Designing a minibinder against a Desulfovibrio FCD domain protein

The surface covered on this Desulfovibrio FCD domain protein was largely helical, with nonpolar patches bordered by polar side chains and exposed backbone. The binder, 92 residues long, lay against it with three helices.

Target sequence: MLRNLDSPVRKRKVPQEIVYRIREQILSGALARGSKLPSEQELTENLNVSRQTLREALRVLEMQGLLEIRAGIGGGAFVAEVNEETAHMGLINFLHSKDLTLAHLTEVREIIEPHFAYRAAQCITEEQIAELEELQNRAKKEIAKKKSSALREIEISFHAKIACIGGNPILILISDFVEYLLRKAKQALQPDEVFSAAVIEAHDHIVAALKAHDSEAAAKAMAFDVKAVGNALQKIADDNQRLTLREFN

Starting binder sequence: DDDDDDDDEELAEEADEVFDKVMNSGAGSPAQQAMLLLYYIFYQLRKALQSSDDDNDPELKKLLRKLMKIILILMKLLADDVLEDDDDDDDS

This is the structural model for those sequences.
Amino acid sequence: MLRNLDSPVRKRKVPQEIVYRIREQILSGALARGSKLPSEQELTENLNVSRQTLREALRVLEMQGLLEIRAGIGGGAFVAEVNEETAHMGLINFLHSKDLTLAHLTEVREIIEPHFAYRAAQCITEEQIAELEELQNRAKKEIAKKKSSALREIEISFHAKIACIGGNPILILISDFVEYLLRKAKQALQPDEVFSAAVIEAHDHIVAALKAHDSEAAAKAMAFDVKAVGNALQKIADDNQRLTLREFN
Amino acid sequence: DDDDDDDDEELAEEADEVFDKVMNSGAGSPAQQAMLLLYYIFYQLRKALQSSDDDNDPELKKLLRKLMKIILILMKLLADDVLEDDDDDDDS
Repeated sequence: MLRNLDSPVRKRKVPQEIVYRIREQILSGALARGSKLPSEQELTENLNVSRQTLREALRVLEMQGLLEIRAGIGGGAFVAEVNEETAHMGLINFLHSKDLTLAHLTEVREIIEPHFAYRAAQCITEEQIAELEELQNRAKKEIAKKKSSALREIEISFHAKIACIGGNPILILISDFVEYLLRKAKQALQPDEVFSAAVIEAHDHIVAALKAHDSEAAAKAMAFDVKAVGNALQKIADDNQRLTLREFN
Repeated sequence: DDDDDDDDEELAEEADEVFDKVMNSGAGSPAQQAMLLLYYIFYQLRKALQSSDDDNDPELKKLLRKLMKIILILMKLLADDVLEDDDDDDDS
């Protein structure tokens, strides 16, 4: 019986096993964010572990930011919330330190944005269609006034609204990074009115497909827009000899 | 190829290890909150992959695996930044 001596197995002790089990329940949503965990008595009985072992595991989960331990009346262990603003800041700071390119950005957009449009076509309401049409009307007014910064914000807001309609909370968080990077690229590259007119036309095609509730057409229209924007921004970047997103600051 | 399920388990083990390394010192910093968020995303993709029907949409399974790998790469790169700061004790 040499399994225990020669076996390259996971280095999990009993407290670590409890950590992973509770973590799985938190991440799956079986233990809802902000909710109170079962009592220590219930947990020791269900897991068949000592109270000391359980407390070691709960302390690890608190240190990892998955639990909040509250003292006093009504206290106990509660599932922690992610501080999304702080997390966003951390990811922005991290991404600024890397040599990301417009090609990297476009690749992510080509994966996620058509999916958002596909799903949005299935469930978009008349009110949400009207909101997208208002963005398009505003964009057409702003291009006539040559208001470049307002146009860029409208262009990005259009994609953000579709992501909220067609995405899940996780994909929306990925989309937020993509939108931040795209905003910085557009601010740095200063695409002109011809670029913005093409974006307005591409967005009109997307709205038409959404109004028809045609998921395939919406996904194809979005894929076309994403690719066309990526190619146009890449050409401007090449002409200005800018190679990475970090160089846009 | 014929070990796709074993590869999925290896990805999950790597994500668990990276998360544990970064979060062992707390969760308060922006980078640690970013790691927590990336780990939630990774887990939701893993859960979606586990619940997908192999016969129904093999292209969806490929997409979910690709996204899991991308998130894991981001987790590892973020961890390298955080752990380099922790290893740099000569500043304090």

All structures, and all verdicts on whether binding rose, fell or held, were computed rather than measured. Each design changed a few binder residues in the parent sequence, meaning the best one so far, and was compared with it.

For the Leu37Ile/Gln44Glu design, predicted affinity fell. Both positions lay in helix 2. Ile37 kept the contact with target Ala87 but lost Leu173, while Glu44 gave up glutamine's hydrogen bond to the target's Leu27 backbone and its packing on Ile170. Either loss could have mattered.

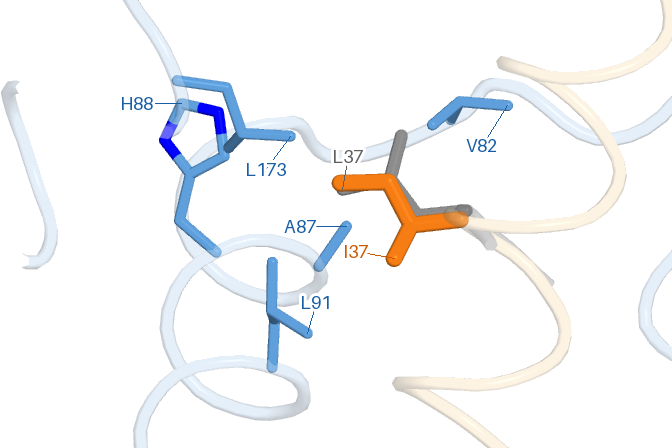
Leu37Ile near target Ala87 and Leu173, with the old side chain gray, the new one orange and target residues blue. These views use one predicted model apiece and draw its polar contacts as dashes; a bond that most other predictions lack is treated as absent in the text.

With Leu38Val/Lys66Trp/Leu74Trp, modelled binding moved downward. In helix 2, the shorter Val38 scarcely reached target Leu91, where leucine had packed. In helix 3, Trp74 settled against target Phe94 and Trp66 found no lasting partner. The added aromatic contact apparently did not offset the losses.

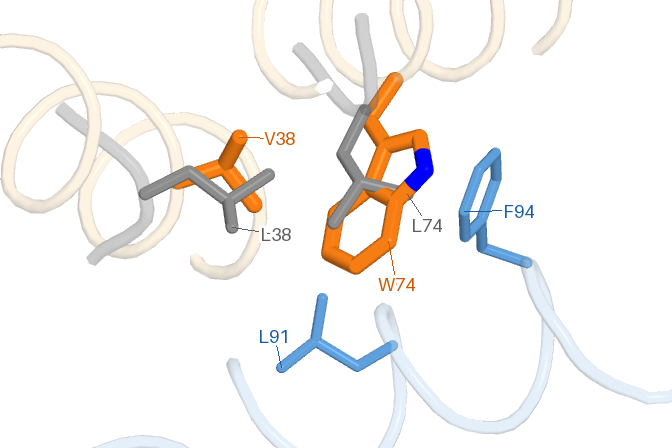
Leu74Trp and Leu38Val with target Phe94 and Leu91.

Glu13Tyr/Phe19Gln/Leu77Trp made predicted binding far weaker. The complex could not be modelled with confidence, so the new contacts were unknown. Previously, Phe19 in helix 1 had rested on target Arg23, Gln64 and Leu66, and Leu77 in helix 3 on Phe94; Glu13 had no stable partner. Removing one ring or crowding in another might have been responsible.

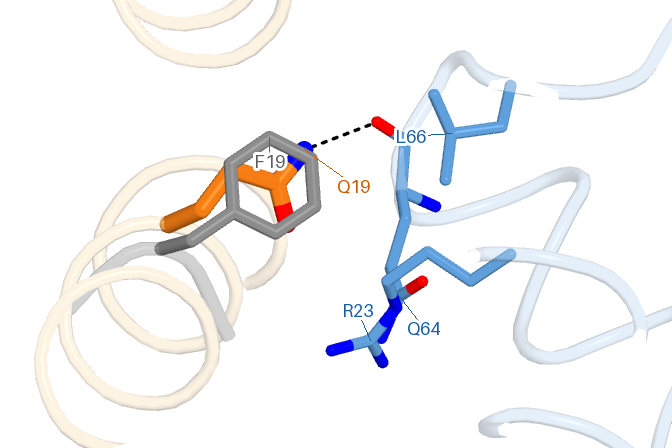
Phe19Gln with target Arg23, Gln64 and Leu66.

For Glu13Ile/Leu63Phe, computed affinity stayed about level. Position 13 in helix 1 remained out of contact. In helix 3, leucine had only grazed target Ile111, whereas Phe63 packed on Ile111, Ile112, His115 and Leu171. Broader contact brought no evident benefit, and the parent sequence was kept.

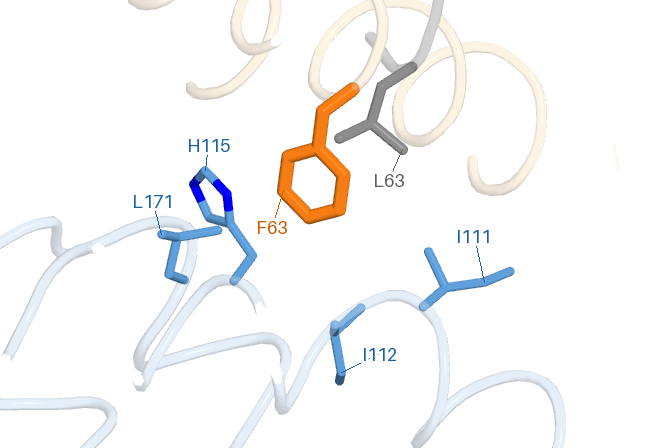
Leu63Phe with target Ile111, Ile112, His115 and Leu171.

Predicted binding declined with Asp20Glu/Met23Tyr/Ala27Leu. In helix 1, the longer Glu20 kept the salt bridge to target Arg23 but lost hydrogen bonds to Tyr20 and Gln64, and Tyr23 lost methionine's packing on Gln64. The binder's loop residue 27 also lost its backbone hydrogen bond to target Met63. Larger side chains seemed to fit this region poorly.

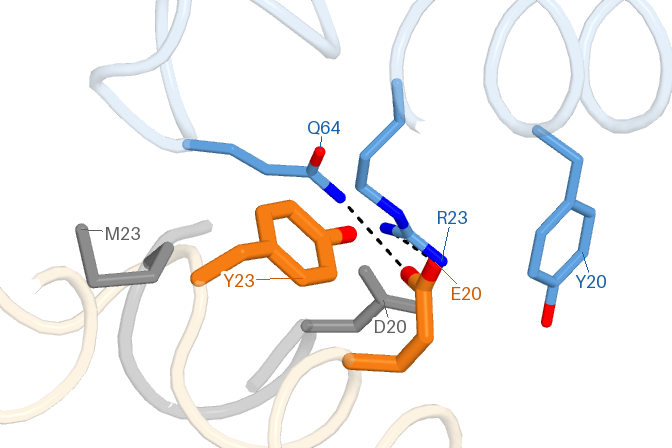
Asp20Glu and Met23Tyr with target Tyr20, Arg23 and Gln64.

Phe19His/Ser25Thr, both in helix 1, weakened modelled binding. His19 hydrogen-bonded to the target's Gln64 backbone but no longer packed on Arg23 or Leu66, and Thr25 lost serine's faint contact with target Met63. A polar ring may have been a poor substitute for phenylalanine's nonpolar face.

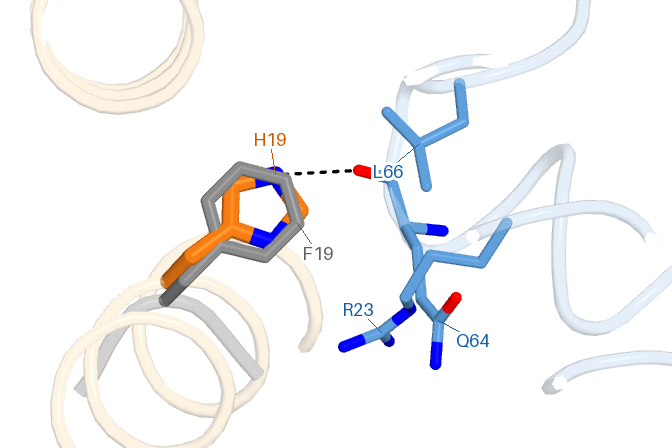
Phe19His with target Arg23, Gln64 and Leu66.

For Gln44Asp/Asp81Tyr, predicted affinity rose. Asp44 traded the hydrogen bond to the target's Leu27 backbone for a salt bridge with Arg33, while still packing on Ile170. Glutamate had formed no such bridge earlier, suggesting that length mattered as well as charge. In helix 3, Tyr81 gave up polar bonds to target Ser97 and Lys98 and packed on Phe94 and Ser97. Neither change was tested alone, and both entered the parent sequence.

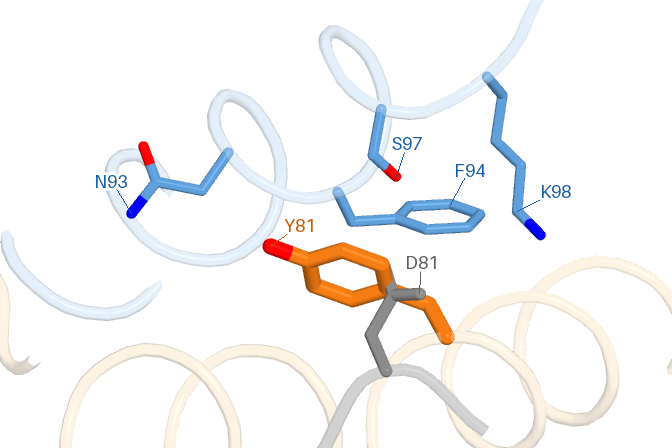
Asp81Tyr with target Asn93, Phe94, Ser97 and Lys98.

Modelled binding dropped sharply with Pro30Leu/Tyr43Leu in helix 2. Leu30 still packed on target Thr86 and Met89, and Leu43 on Leu27, although the binder's Tyr40 lost its contact with Leu27. The contacts did not explain so large a fall; proline's rigidity may have helped shape the start of the helix.

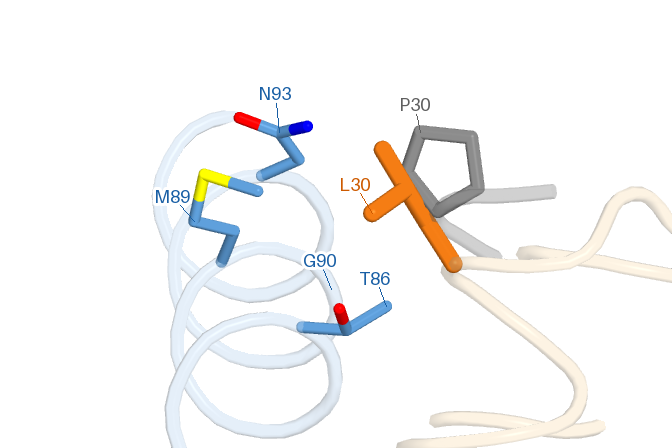
Pro30Leu with target Thr86, Met89, Gly90 and Asn93.

Lys47Arg/Leu67Met left predicted binding about the same. In helix 2, Arg47 improved on lysine's glancing contacts by hydrogen-bonding to the target's Leu27 backbone, but approached the like-charged Arg33. In helix 3, Met67 lost leucine's packing on target Ile112 and Leu171. Gains and losses may have cancelled, and neither change was kept.

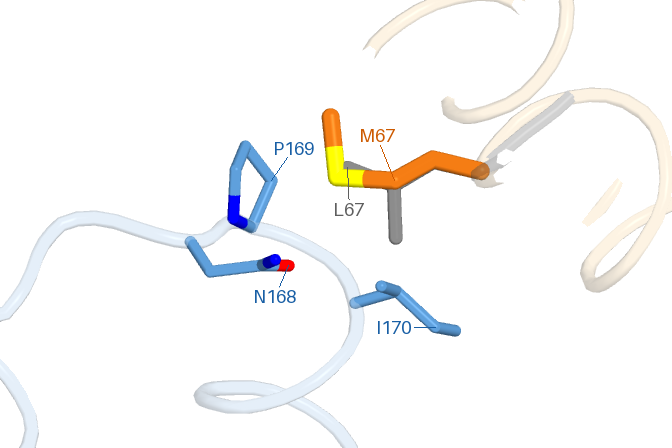
Leu67Met with target Asn168, Pro169 and Ile170, the old binder laid onto the new pose.

For Leu36Phe/Leu37Val/Glu84Trp, computed affinity fell steeply. In helix 2, Phe36 spread from target Val82 onto Gly65 and Leu66, while Val37 exchanged Val82 for Leu173. Position 84 in helix 3 stayed unengaged. The binder's Tyr40 lost a hydrogen bond to the target's Ala80 backbone and Asp44 lost its salt bridge, so the altered packing may have displaced the helix.

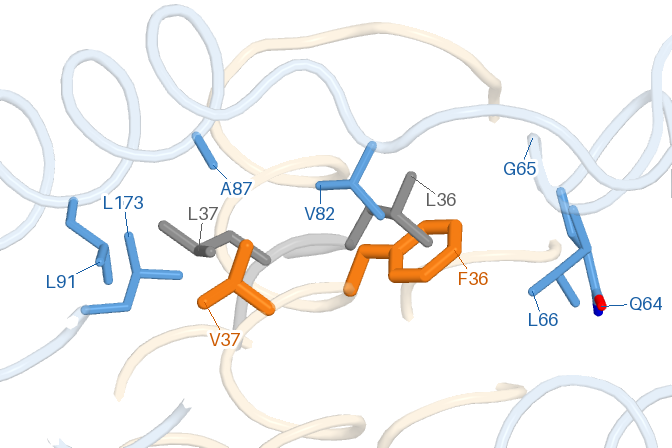
Leu36Phe and Leu37Val with target Gly65, Leu66, Val82, Ala87 and Leu173.

Predicted binding moved upward with Met23Gln/Leu60Glu/Leu63Phe. Gln23 kept methionine's packing on target Gln64 and added a hydrogen bond to its backbone. In helix 3, Glu60 replaced packing on target His115 with a hydrogen bond and formed a salt bridge with Arg119, which the binder's Asp57 relinquished. Phe63 packed on His115, as leucine had. Polar groups plausibly suited these polar partners, though no single change could be credited. All three joined the parent sequence.

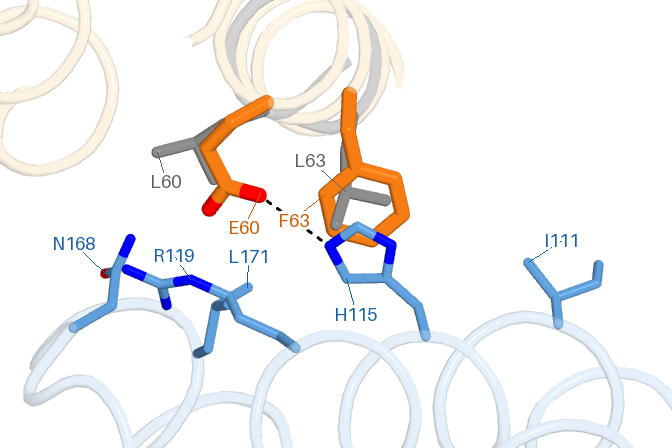
Leu63Phe and Leu60Glu with target Ile111, His115 and Arg119.

Gln23His/Lys47Pro made modelled binding weaker. His23 lost both the hydrogen bond and the packing at target Gln64, echoing tyrosine's poor contact there. Pro47 lost only lysine's light touch on target Ser28 and Gly29, but proline lacks a backbone NH and could have disturbed helix 2.

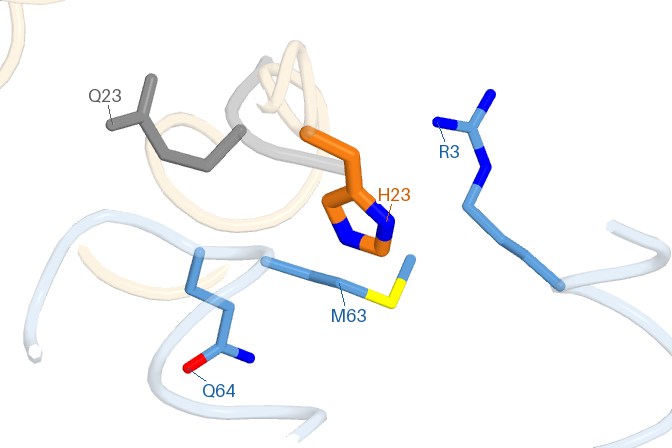
Gln23His with target Met63 and Gln64.

For Asp16Asn/Glu60Gln, predicted affinity held roughly steady. Position 16 in helix 1 skimmed target Arg23 with either side chain. Gln60 lost the bonds to target His115 and Arg119 at little apparent cost, suggesting that the salt bridge was dispensable. The parent sequence stayed unchanged.

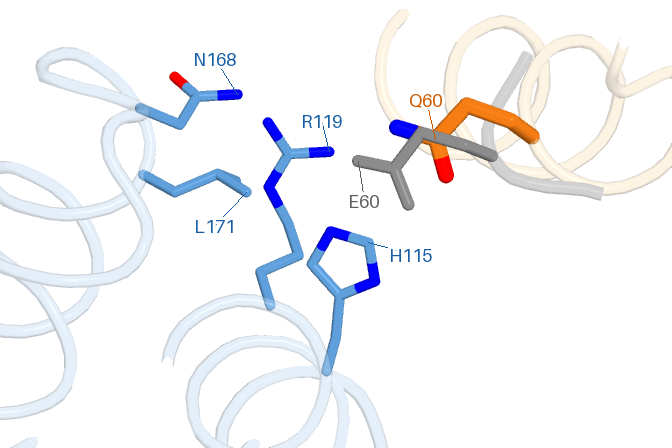
Glu60Gln with target His115 and Arg119.

Computed binding went far downward with Gln33Tyr/Tyr40Trp/Phe63Tyr. In helix 2, Tyr33 lost glutamine's hydrogen bond to the target's Asn83 backbone. Trp40, lacking tyrosine's hydroxyl, lost the bond to the target's Ala80 backbone, along with packing on Leu27. Tyr63 still lay on target His115. The two missing hydrogen bonds offered a plausible explanation.

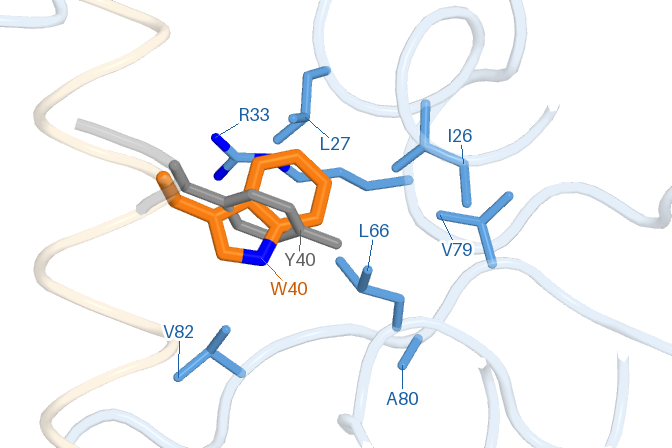
Tyr40Trp with target Ile26, Leu27, Arg33, Leu66, Ala80 and Val82.

Tyr40Trp/Phe63Leu/Tyr81Gln weakened predicted binding. Trp40 again lacked the bond to target Ala80, this time trading Leu66 for Val79. Leu63 fell away from target His115, and Gln81 hydrogen-bonded to target Ser97 but no longer covered Asn93. Both Trp40 designs pointed toward tyrosine, although neither isolated that change.

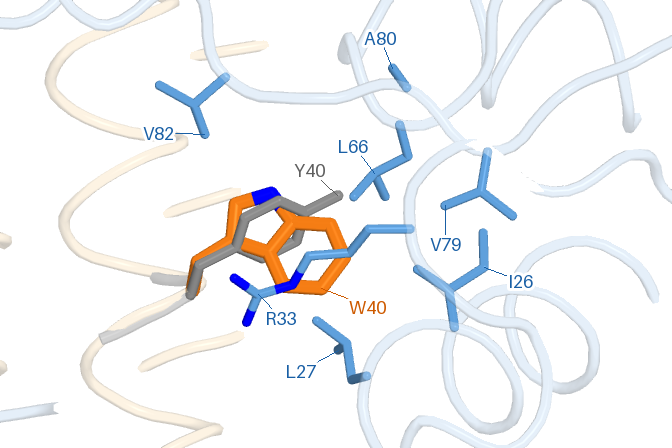
Tyr40Trp with target Leu27, Leu66, Val79, Ala80 and Val82.

For Asp20Asn/Leu45Met/Leu67Arg, predicted affinity fell a long way. Neutral Asn20 kept the bond to target Gln64, but the salt bridge with Arg23 became a hydrogen bond. Met45 in helix 2 lost leucine's packing on target Ile170, and Arg67 lost light contacts with target Leu171 and Ile174. Weaker charge pairing, lost packing and a charge near nonpolar residues could all have contributed.

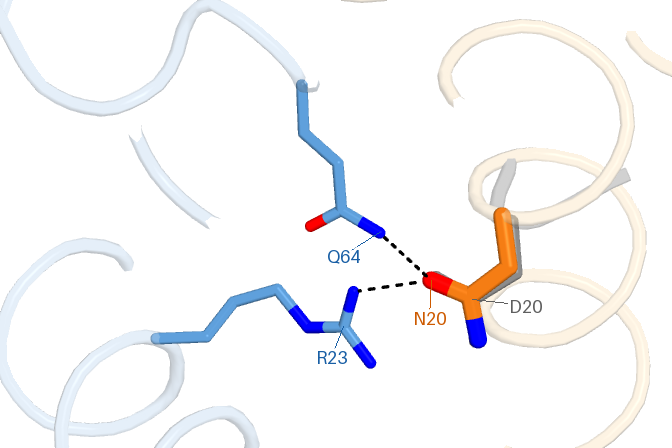
Asp20Asn with target Arg23 and Gln64.

The best design overall carried Met23Gln/Gln44Asp/Leu60Glu/Leu63Phe/Asp81Tyr. It was predicted to bind far better than the starting sequence, and its interface was modelled with confidence.

Final binder sequence: DDDDDDDDEELAEEADEVFDKVQNSGAGSPAQQAMLLLYYIFYDLRKALQSSDDDNDPEEKKFLRKLMKIILILMKLLADYVLEDDDDDDDS

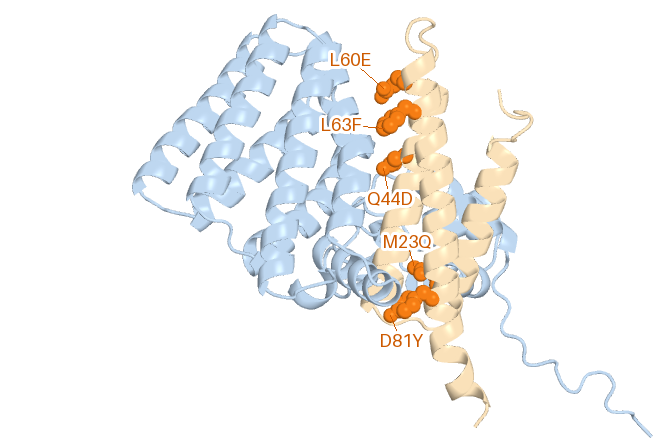
The whole final complex, with the target pale blue, the binder pale orange and side chains that differ from the start as orange spheres.

Because changes came in groups, preferences at single positions remained inferences. The predictions favored a binder centered on helix 2, with Pro30 at its start and leucines at 36, 37, 38 and 45 covering target Val82, Ala87, Leu91 and Ile170. They favored Gln33 and Tyr40 for bonding to the target's backbone, Tyr43 against target Leu27, and the short, acidic Asp44 facing target Arg33.

In helix 1, the predictions favored nonpolar Phe19 against target Leu66, Asp20 opposite target Arg23, and a flexible Gln23 reaching target Gln64. In helix 3, they favored Leu77 and Tyr81 against target Phe94, while Glu60 and Phe63 near target His115 seemed less critical. They argued against beta-branched replacements for Leu37 and Leu38, rings at 23, and larger side chains that sacrificed a hydrogen bond to the target's backbone.